# A nanobody against a Stackebrandtia phenazine biosynthesis protein

The surface this nanobody covers lies near the N-terminus of its target, a phenazine biosynthesis protein from Stackebrandtia. It runs from the chain's opening loop onto a helical patch of alanines and a phenylalanine, bordered by polar residues.

Target sequence: MTHPSPRQVWEACVNAAITGDIAAQTAFYAEDAVLEFPFLFADGLPNRFEGRAAIGEFFAAMQSGVGATGVRVDRENSTLTLHDTTDPEVLIAEIELAVEPAGTSRYVQVVRVRDGQIVSMRDYFAGAVTGIVTGILREAR

Starting nanobody: EVQLVESGGGLVQAGGSLRLSCVASGITLSKRLLAWYRQPPGNERDWVATIVNDIILYADSVKGRFTVSRDNAKNTLYLQMNSLEPEDTATYYCWDTKDDIWGQGTLVTVSS

Computed backbone of the complex, before any changes:
Amino acid sequence: MTHPSPRQVWEACVNAAITGDIAAQTAFYAEDAVLEFPFLFADGLPNRFEGRAAIGEFFAAMQSGVGATGVRVDRENSTLTLHDTTDPEVLIAEIELAVEPAGTSRYVQVVRVRDGQIVSMRDYFAGAVTGIVTGILREAR
Amino acid sequence: EVQLVESGGGLVQAGGSLRLSCVASGITLSKRLLAWYRQPPGNERDWVATIVNDIILYADSVKGRFTVSRDNAKNTLYLQMNSLEPEDTATYYCWDTKDDIWGQGTLVTVSS
Repeated sequence: MTHPSPRQVWEACVNAAITGDIAAQTAFYAEDAVLEFPFLFADGLPNRFEGRAAIGEFFAAMQSGVGATGVRVDRENSTLTLHDTTDPEVLIAEIELAVEPAGTSRYVQVVRVRDGQIVSMRDYFAGAVTGIVTGILREAR
Repeated sequence: EVQLVESGGGLVQAGGSLRLSCVASGITLSKRLLAWYRQPPGNERDWVATIVNDIILYADSVKGRFTVSRDNAKNTLYLQMNSLEPEDTATYYCWDTKDDIWGQGTLVTVSS
């Protein structure tokens, strides 16, 4: 049985995130998927979310919290470069996100897609993005 | 009970068009990830298209010829198939990924 490719799934998920469609963004994750932030080392905050339900709650919190910050993504000056790997399930994304007023943020995602669904998302953000995410998570507590 | 029922299949000449319907009961199709699959005679099921809200994905073999749409008021998913080729001959299924529910399928035969 064939499925959507890992590239198609990842791109669709990114498009859902950009448009703020949490339901669509979450639907591309497997029921038992894991979302991780390997560079997030903030005392008392989670850096791992297990299962589609927990991942969806995180996305909803991020959408609500980012809206309150006044941070804006400059899509024309942002780039996404996707690399296939020798493992057909695994992709690496290089992300250059132009954000006003903070400037450019660069980070990497390592994504495993199985049977048309994201089963693992490791989001290696750092710098200013870490501050935004930790601020939102602390307010949601 | 959740059910998906496909219809609209039939015999069509190459170059022709058909529109398939998938009517859902027991669930609301809005905000669900739904897919069209097809099974050619004697072969495995192949992915055709996926839709969730405004996001639509197509298999390369049908891109530009097939269009997915949805009518939330009728709880119905559509597949518009244009420029049909004999290789499009298959039983077409709709699928709800969340509940792992398949329809019974509708047969499309494309003659040369």

Numbering is sequential along each chain and follows no antibody scheme. The binder's framework meets the target's tail, Met1 to Pro4, while its CDR1 and CDR2 loops cover the helices. However plausible they look, all structures and binding effects here are computed, not measured. Each round modifies the baseline, the best design so far.

## CDR1, CDR2 and the helical patch

Round 1 tries Val52→Trp in CDR2, and the variant is predicted to bind far worse than the starting design. Valine rests against target Ala24 and Phe28, whereas tryptophan yields no reliable pose. Its double ring is probably too large for that space, and valine stays.

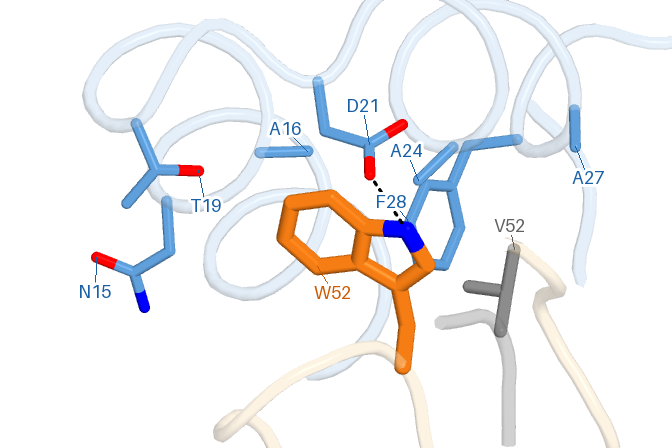
Val52→Trp near target Ala24 and Phe28, with the old side chain gray, the new one orange and target residues blue. Each close-up shows one of several predicted models, with close polar atoms joined by dashes; the discussion ignores those that don't recur across predictions.

Round 2 brings Ser30→Asp in CDR1; predicted binding is enhanced. Neither residue touches the target consistently, so contacts do not explain the gain. Asp30 joins the baseline.

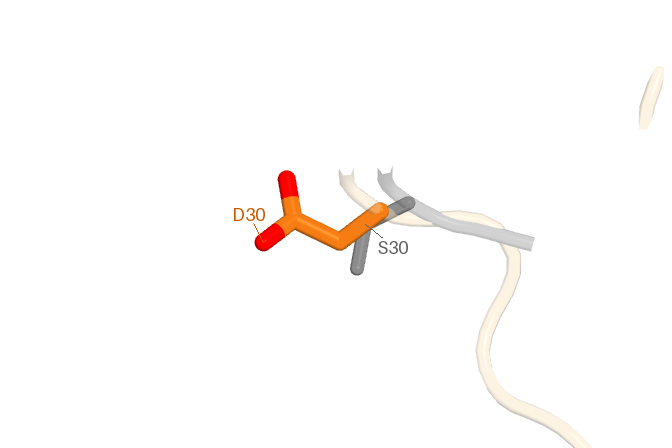
Ser30→Asp, with no target residue close enough to draw.

Following Leu57→Glu in CDR2, computed affinity falls sharply in round 3. Leucine lies against target Gln8 and Ala12, but the glutamate variant has no dependable placement. Burying a charge beside alanine's methyl group would be costly, which may explain the loss.

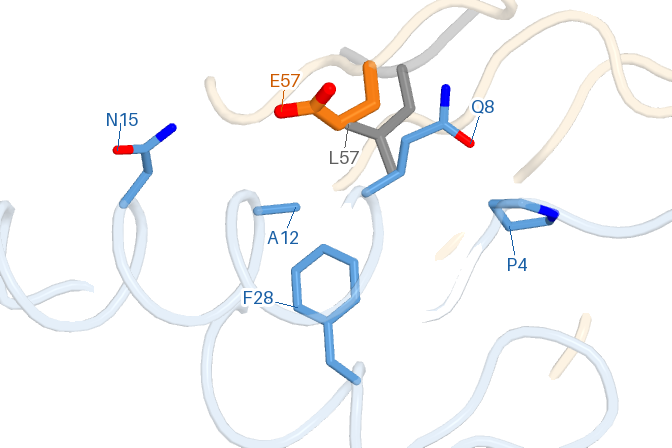
Leu57→Glu near target Gln8, Ala12 and Phe28.

In round 4, Leu33→Gly in CDR1 with Asn53→Met in CDR2 makes for a far worse predicted binder. Leu33 covers target Ala27 and Phe28, and Asn53 hydrogen-bonds to target Asp21. The variant, which cannot be placed with confidence, gives up both a hydrophobic side chain and a hydrogen-bond donor. Either could be responsible.

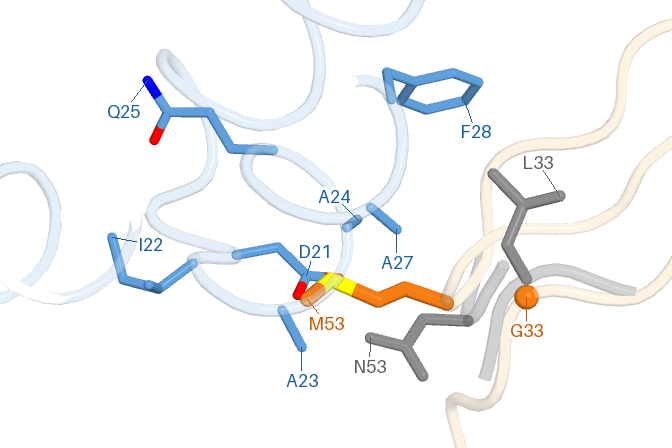
Leu33→Gly and Asn53→Met laid onto the earlier pose, near target Asp21, Ala27 and Phe28.

Round 5 tests Leu33→Phe alone, and according to the prediction it binds far worse than the baseline. Leucine's fit against target Ala27 and Phe28 gives way to an uncertain pose. Phenylalanine is also hydrophobic, so its rigid bulk is the likelier problem.

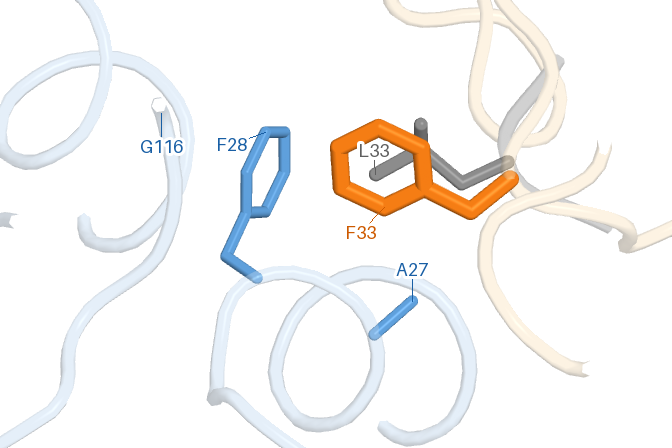
Leu33→Phe near target Ala27, Phe28 and Gly116.

Round 6 substitutes Leu33→Val; modelled binding is greatly diminished, again without a credible pose. Valine is shorter and branches next to the backbone, so it may not reach target Ala27 and Phe28. Shape seems to matter here as well as hydrophobicity, and the baseline keeps leucine.

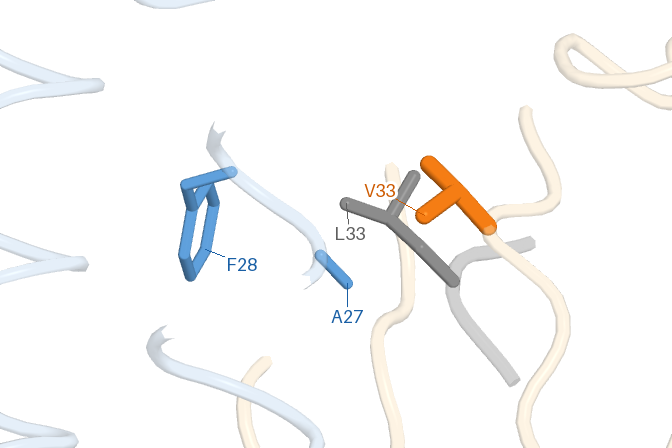
Leu33→Val beside target Ala27 and Phe28.

With Leu33→Met and, in CDR2, Tyr58→Asp, expected affinity increases in round 7. Methionine keeps the contacts with target Ala27 and Phe28, plausibly because it offers reach without a ring's bulk. Asp58 retains tyrosine's backbone hydrogen bond to target Gln8. Elsewhere, binder Ile55 gains contact with target Asn15, while binder Tyr37 loses its bond to target His3 and binder Arg45 leaves target Met1. Both substitutions are carried forward, though neither can be credited alone.

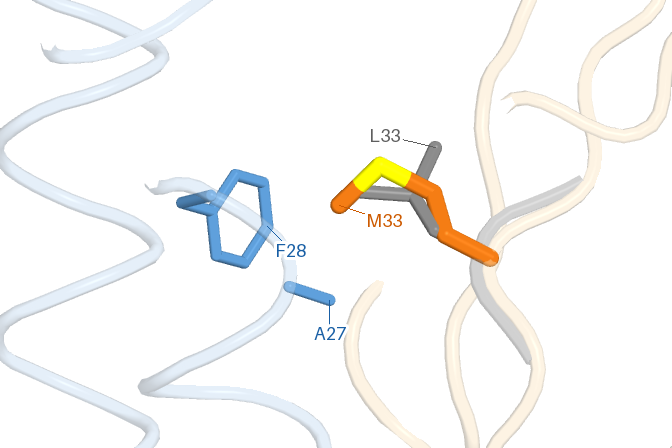
Leu33→Met beside target Ala27 and Phe28.

In round 8, Asn53→Lys with Leu57→Phe makes for a much poorer binder in the model. Lysine replaces the hydrogen bond to target Asp21 with a salt bridge. Phenylalanine keeps leucine's target contacts, now Gln8, Ala12 and Phe28, and adds Pro4. However, binder Met33 loses target Ala27, and binder Ile55 loses target Phe28. The larger side chains may disturb the central packing at a cost the new contacts cannot repay.

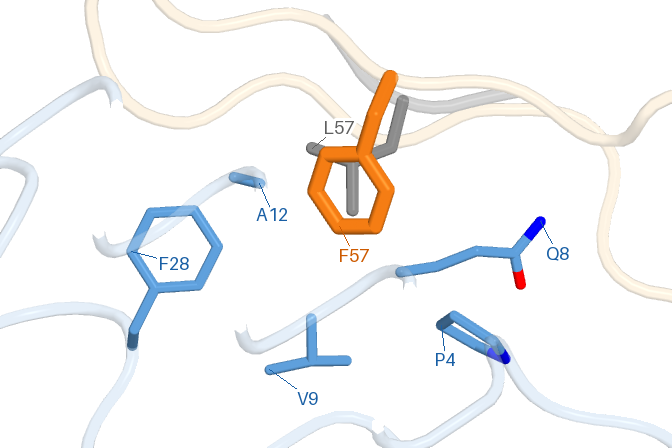
Leu57→Phe among target Pro4, Gln8, Ala12 and Phe28.

Round 9 combines Met33→Leu with Ile55→Val in CDR2, and the variant is predicted to bind worse than the baseline. Position 33 keeps its partners. Isoleucine touches target Ala12, Asn15, Ala16 and Phe28, but the shorter valine reaches only Ala12 and Phe28. That thinner coverage may contribute, as may the return to leucine. Neither change is kept.

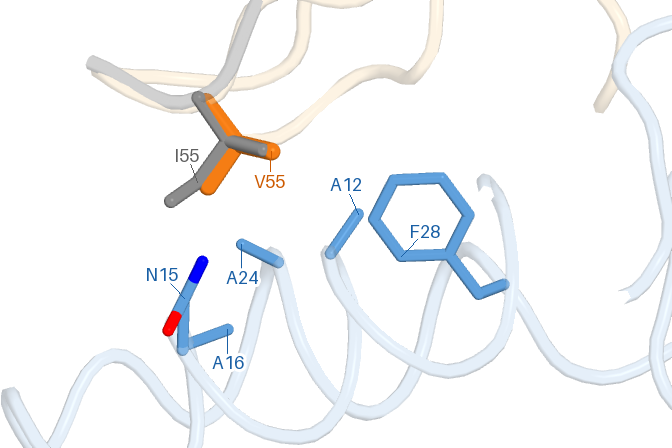
Ile55→Val near target Ala12, Asn15, Ala16 and Phe28.

Round 10 pairs Val52→Ile with Asn53→Ser; computed binding is essentially preserved. Isoleucine sits on target Ala24 and Phe28 as valine does, and serine still hydrogen-bonds to target Asp21, although binder Ile55 slips off target Asn15 and Phe28. Modest changes that conserve each position's chemistry appear tolerable. The baseline is unchanged.

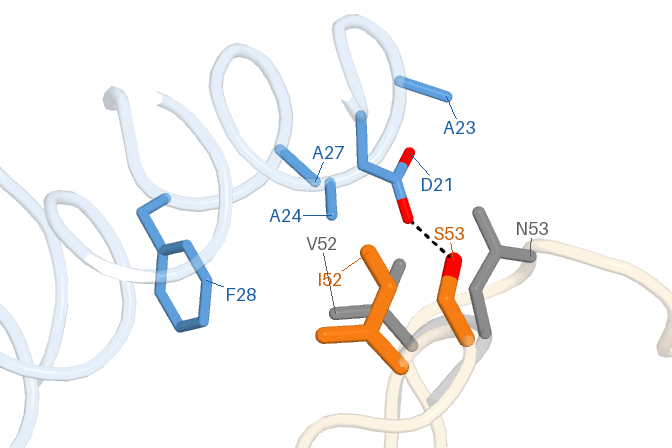
Val52→Ile and Asn53→Ser near target Asp21, Ala24 and Phe28.

After Asn53→Leu and Leu57→Tyr in round 11, predicted affinity drops steeply, and no trustworthy pose emerges. Leucine's side chain cannot replace asparagine's hydrogen bond to target Asp21, and tyrosine may crowd the space by target Gln8, Ala12 and Phe28. The two effects cannot be separated.

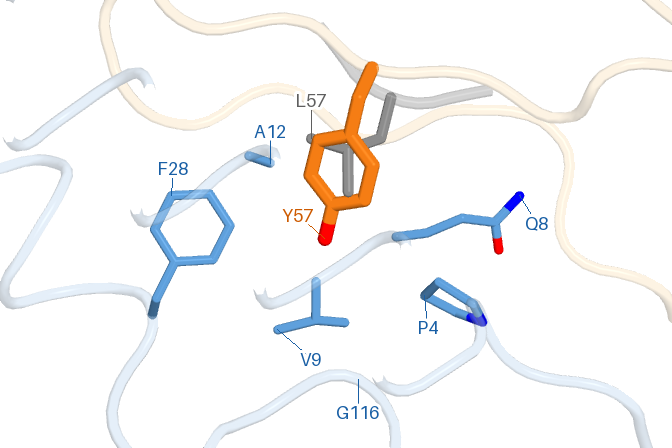
Leu57→Tyr near target Pro4, Gln8, Ala12 and Phe28.

In round 12, Asp58→Asn makes for a practically unchanged binder in the prediction. The hydrogen bond to target Gln8 survives because it comes from the binder's backbone. The negative charge therefore looks dispensable, though Asp58 stays.

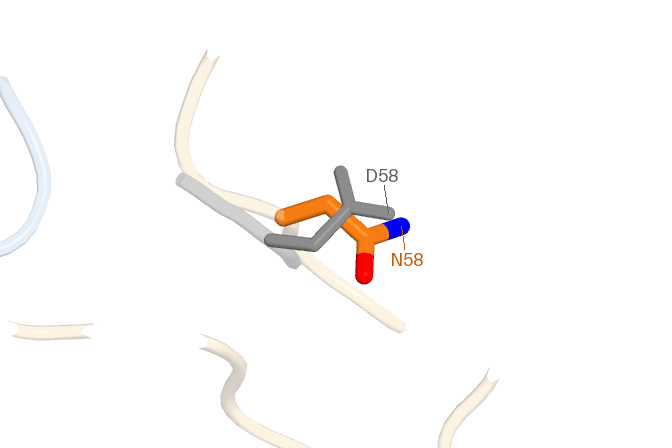
Asp58→Asn, with no target residue near enough to show.

Round 13 tries Asn53→Gly with Ile55→Leu, a variant expected to bind far worse than the baseline. Its placement is unresolved. Glycine has no side chain to offer target Asp21 and may loosen the loop, while leucine's different branching may fit target Ala12, Asn15, Ala16 and Phe28 less well. Either or both could matter.

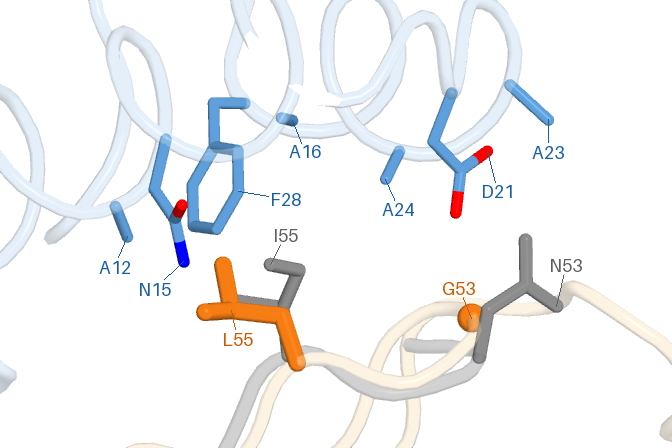
Asn53→Gly and Ile55→Leu near target Ala12, Ala16, Asp21 and Phe28.

## The helical patch and its CDR3 side

Round 14 introduces Lys31→Trp in CDR1 and Lys98→Tyr in CDR3; predicted binding is severely diminished. Tryptophan keeps lysine's contact with target Ala23, and tyrosine lies against target Arg52, which Lys98 only grazes. Although the framework gains contacts with the tail, binder Ile55, Leu57 and Asp58 lose their holds on target Asn15, Phe28 and Gln8, respectively. Added bulk at the rim may unseat CDR2, and both lysines stay.

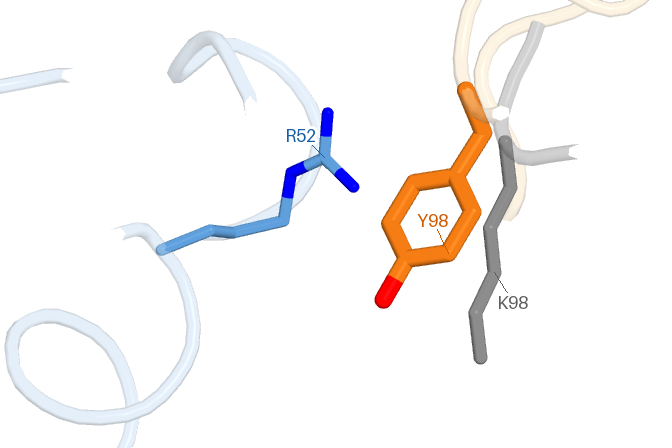
Lys98→Tyr beside target Arg52.

Following Leu57→Lys in round 15, modelled affinity decreases greatly. The binder adopts a different pose, with lysine against target Ala27 and Phe28, away from leucine's partners Gln8 and Ala12. Since glutamate also fares badly, this site seems to disfavor charge of either sign.

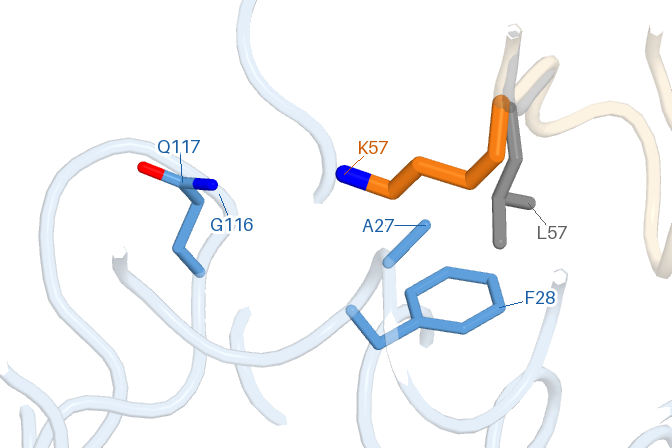
Leu57→Lys near target Ala27, Phe28 and Gln117, with the old binder laid onto the new pose.

In round 16, Asp58→Glu makes for a binder predicted to be about as good as the baseline, and is not adopted. The backbone bond to target Gln8 persists. Aspartate, asparagine and glutamate behave alike, suggesting that the main chain does the work here.

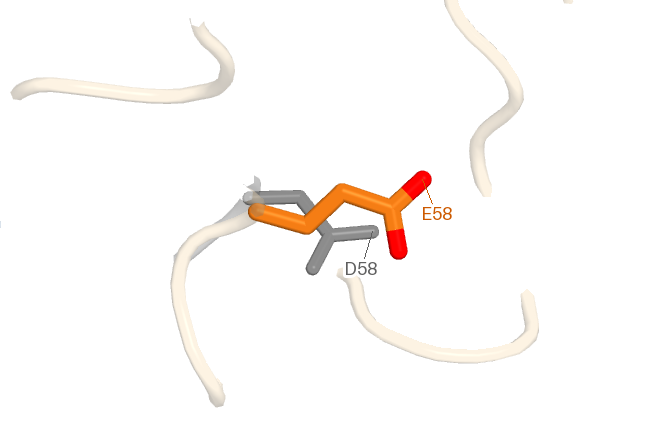
Asp58→Glu, with no target residue within drawing distance.

Round 17 tries Thr97→Gln in CDR3, and according to the prediction it binds better than the baseline. Threonine makes no lasting contact, whereas glutamine hydrogen-bonds to target Gln117 and the backbone of target Ala27. Its longer, amide-tipped side chain probably spans a gap that threonine cannot. This apparently outweighs losses elsewhere, including binder Ile55's contact with target Asn15, and Gln97 is kept.

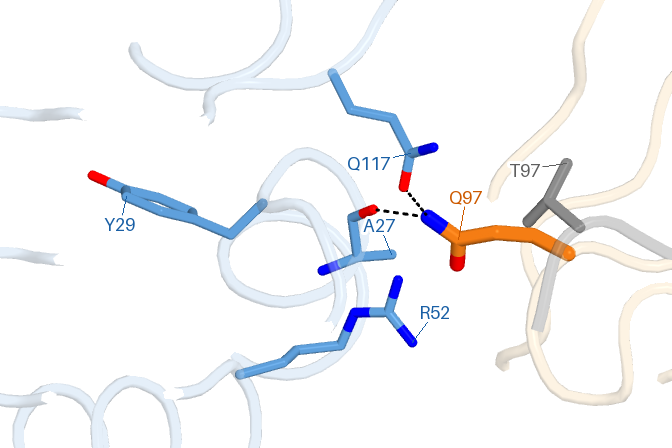
Thr97→Gln near target Ala27, Tyr29, Arg52 and Gln117.

## The whole interface

The best design carries Ser30→Asp, Leu33→Met, Tyr58→Asp and Thr97→Gln. It is predicted to bind far better than the starting nanobody, with a confidently modelled interface.

Final sequence: EVQLVESGGGLVQAGGSLRLSCVASGITLDKRMLAWYRQPPGNERDWVATIVNDIILDADSVKGRFTVSRDNAKNTLYLQMNSLEPEDTATYYCWDQKDDIWGQGTLVTVSS

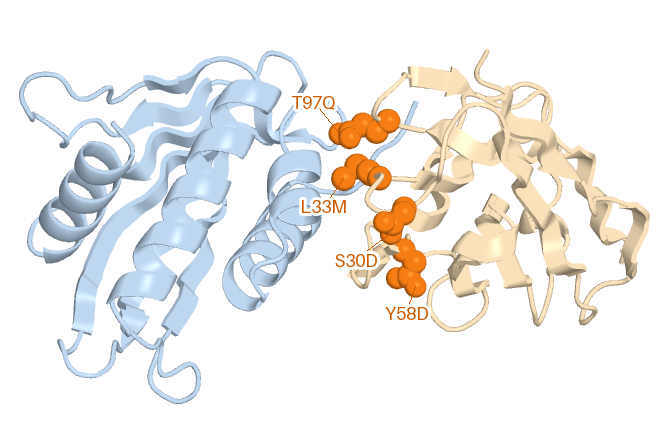
The final complex, with the target pale blue, the binder pale orange and side chains that differ from the start as orange spheres.

The predictions favor medium-sized aliphatic side chains around target Phe28 and its neighboring alanines. On the binder, that means methionine or leucine at 33, valine or perhaps isoleucine at 52, isoleucine at 55 and leucine at 57.

Around this center they favor hydrogen bonds: asparagine or perhaps serine at 53 for target Asp21, glutamine at 97 for target Ala27 and Gln117, and the backbone at 58 for target Gln8. Binder Asp30 is favored for reasons the contacts leave open. Framework Tyr37, Glu44 to Trp47, and Trp102 hold the target's tail, though no round tests them.

The predictions argue against large rings at binder positions 33 and 52, a short side chain at 33 and charge at 57. Rings at 31, 57 or 98, replacements for Ile55 and the loss of a small polar residue at 53 also look risky, although that evidence comes only from paired substitutions.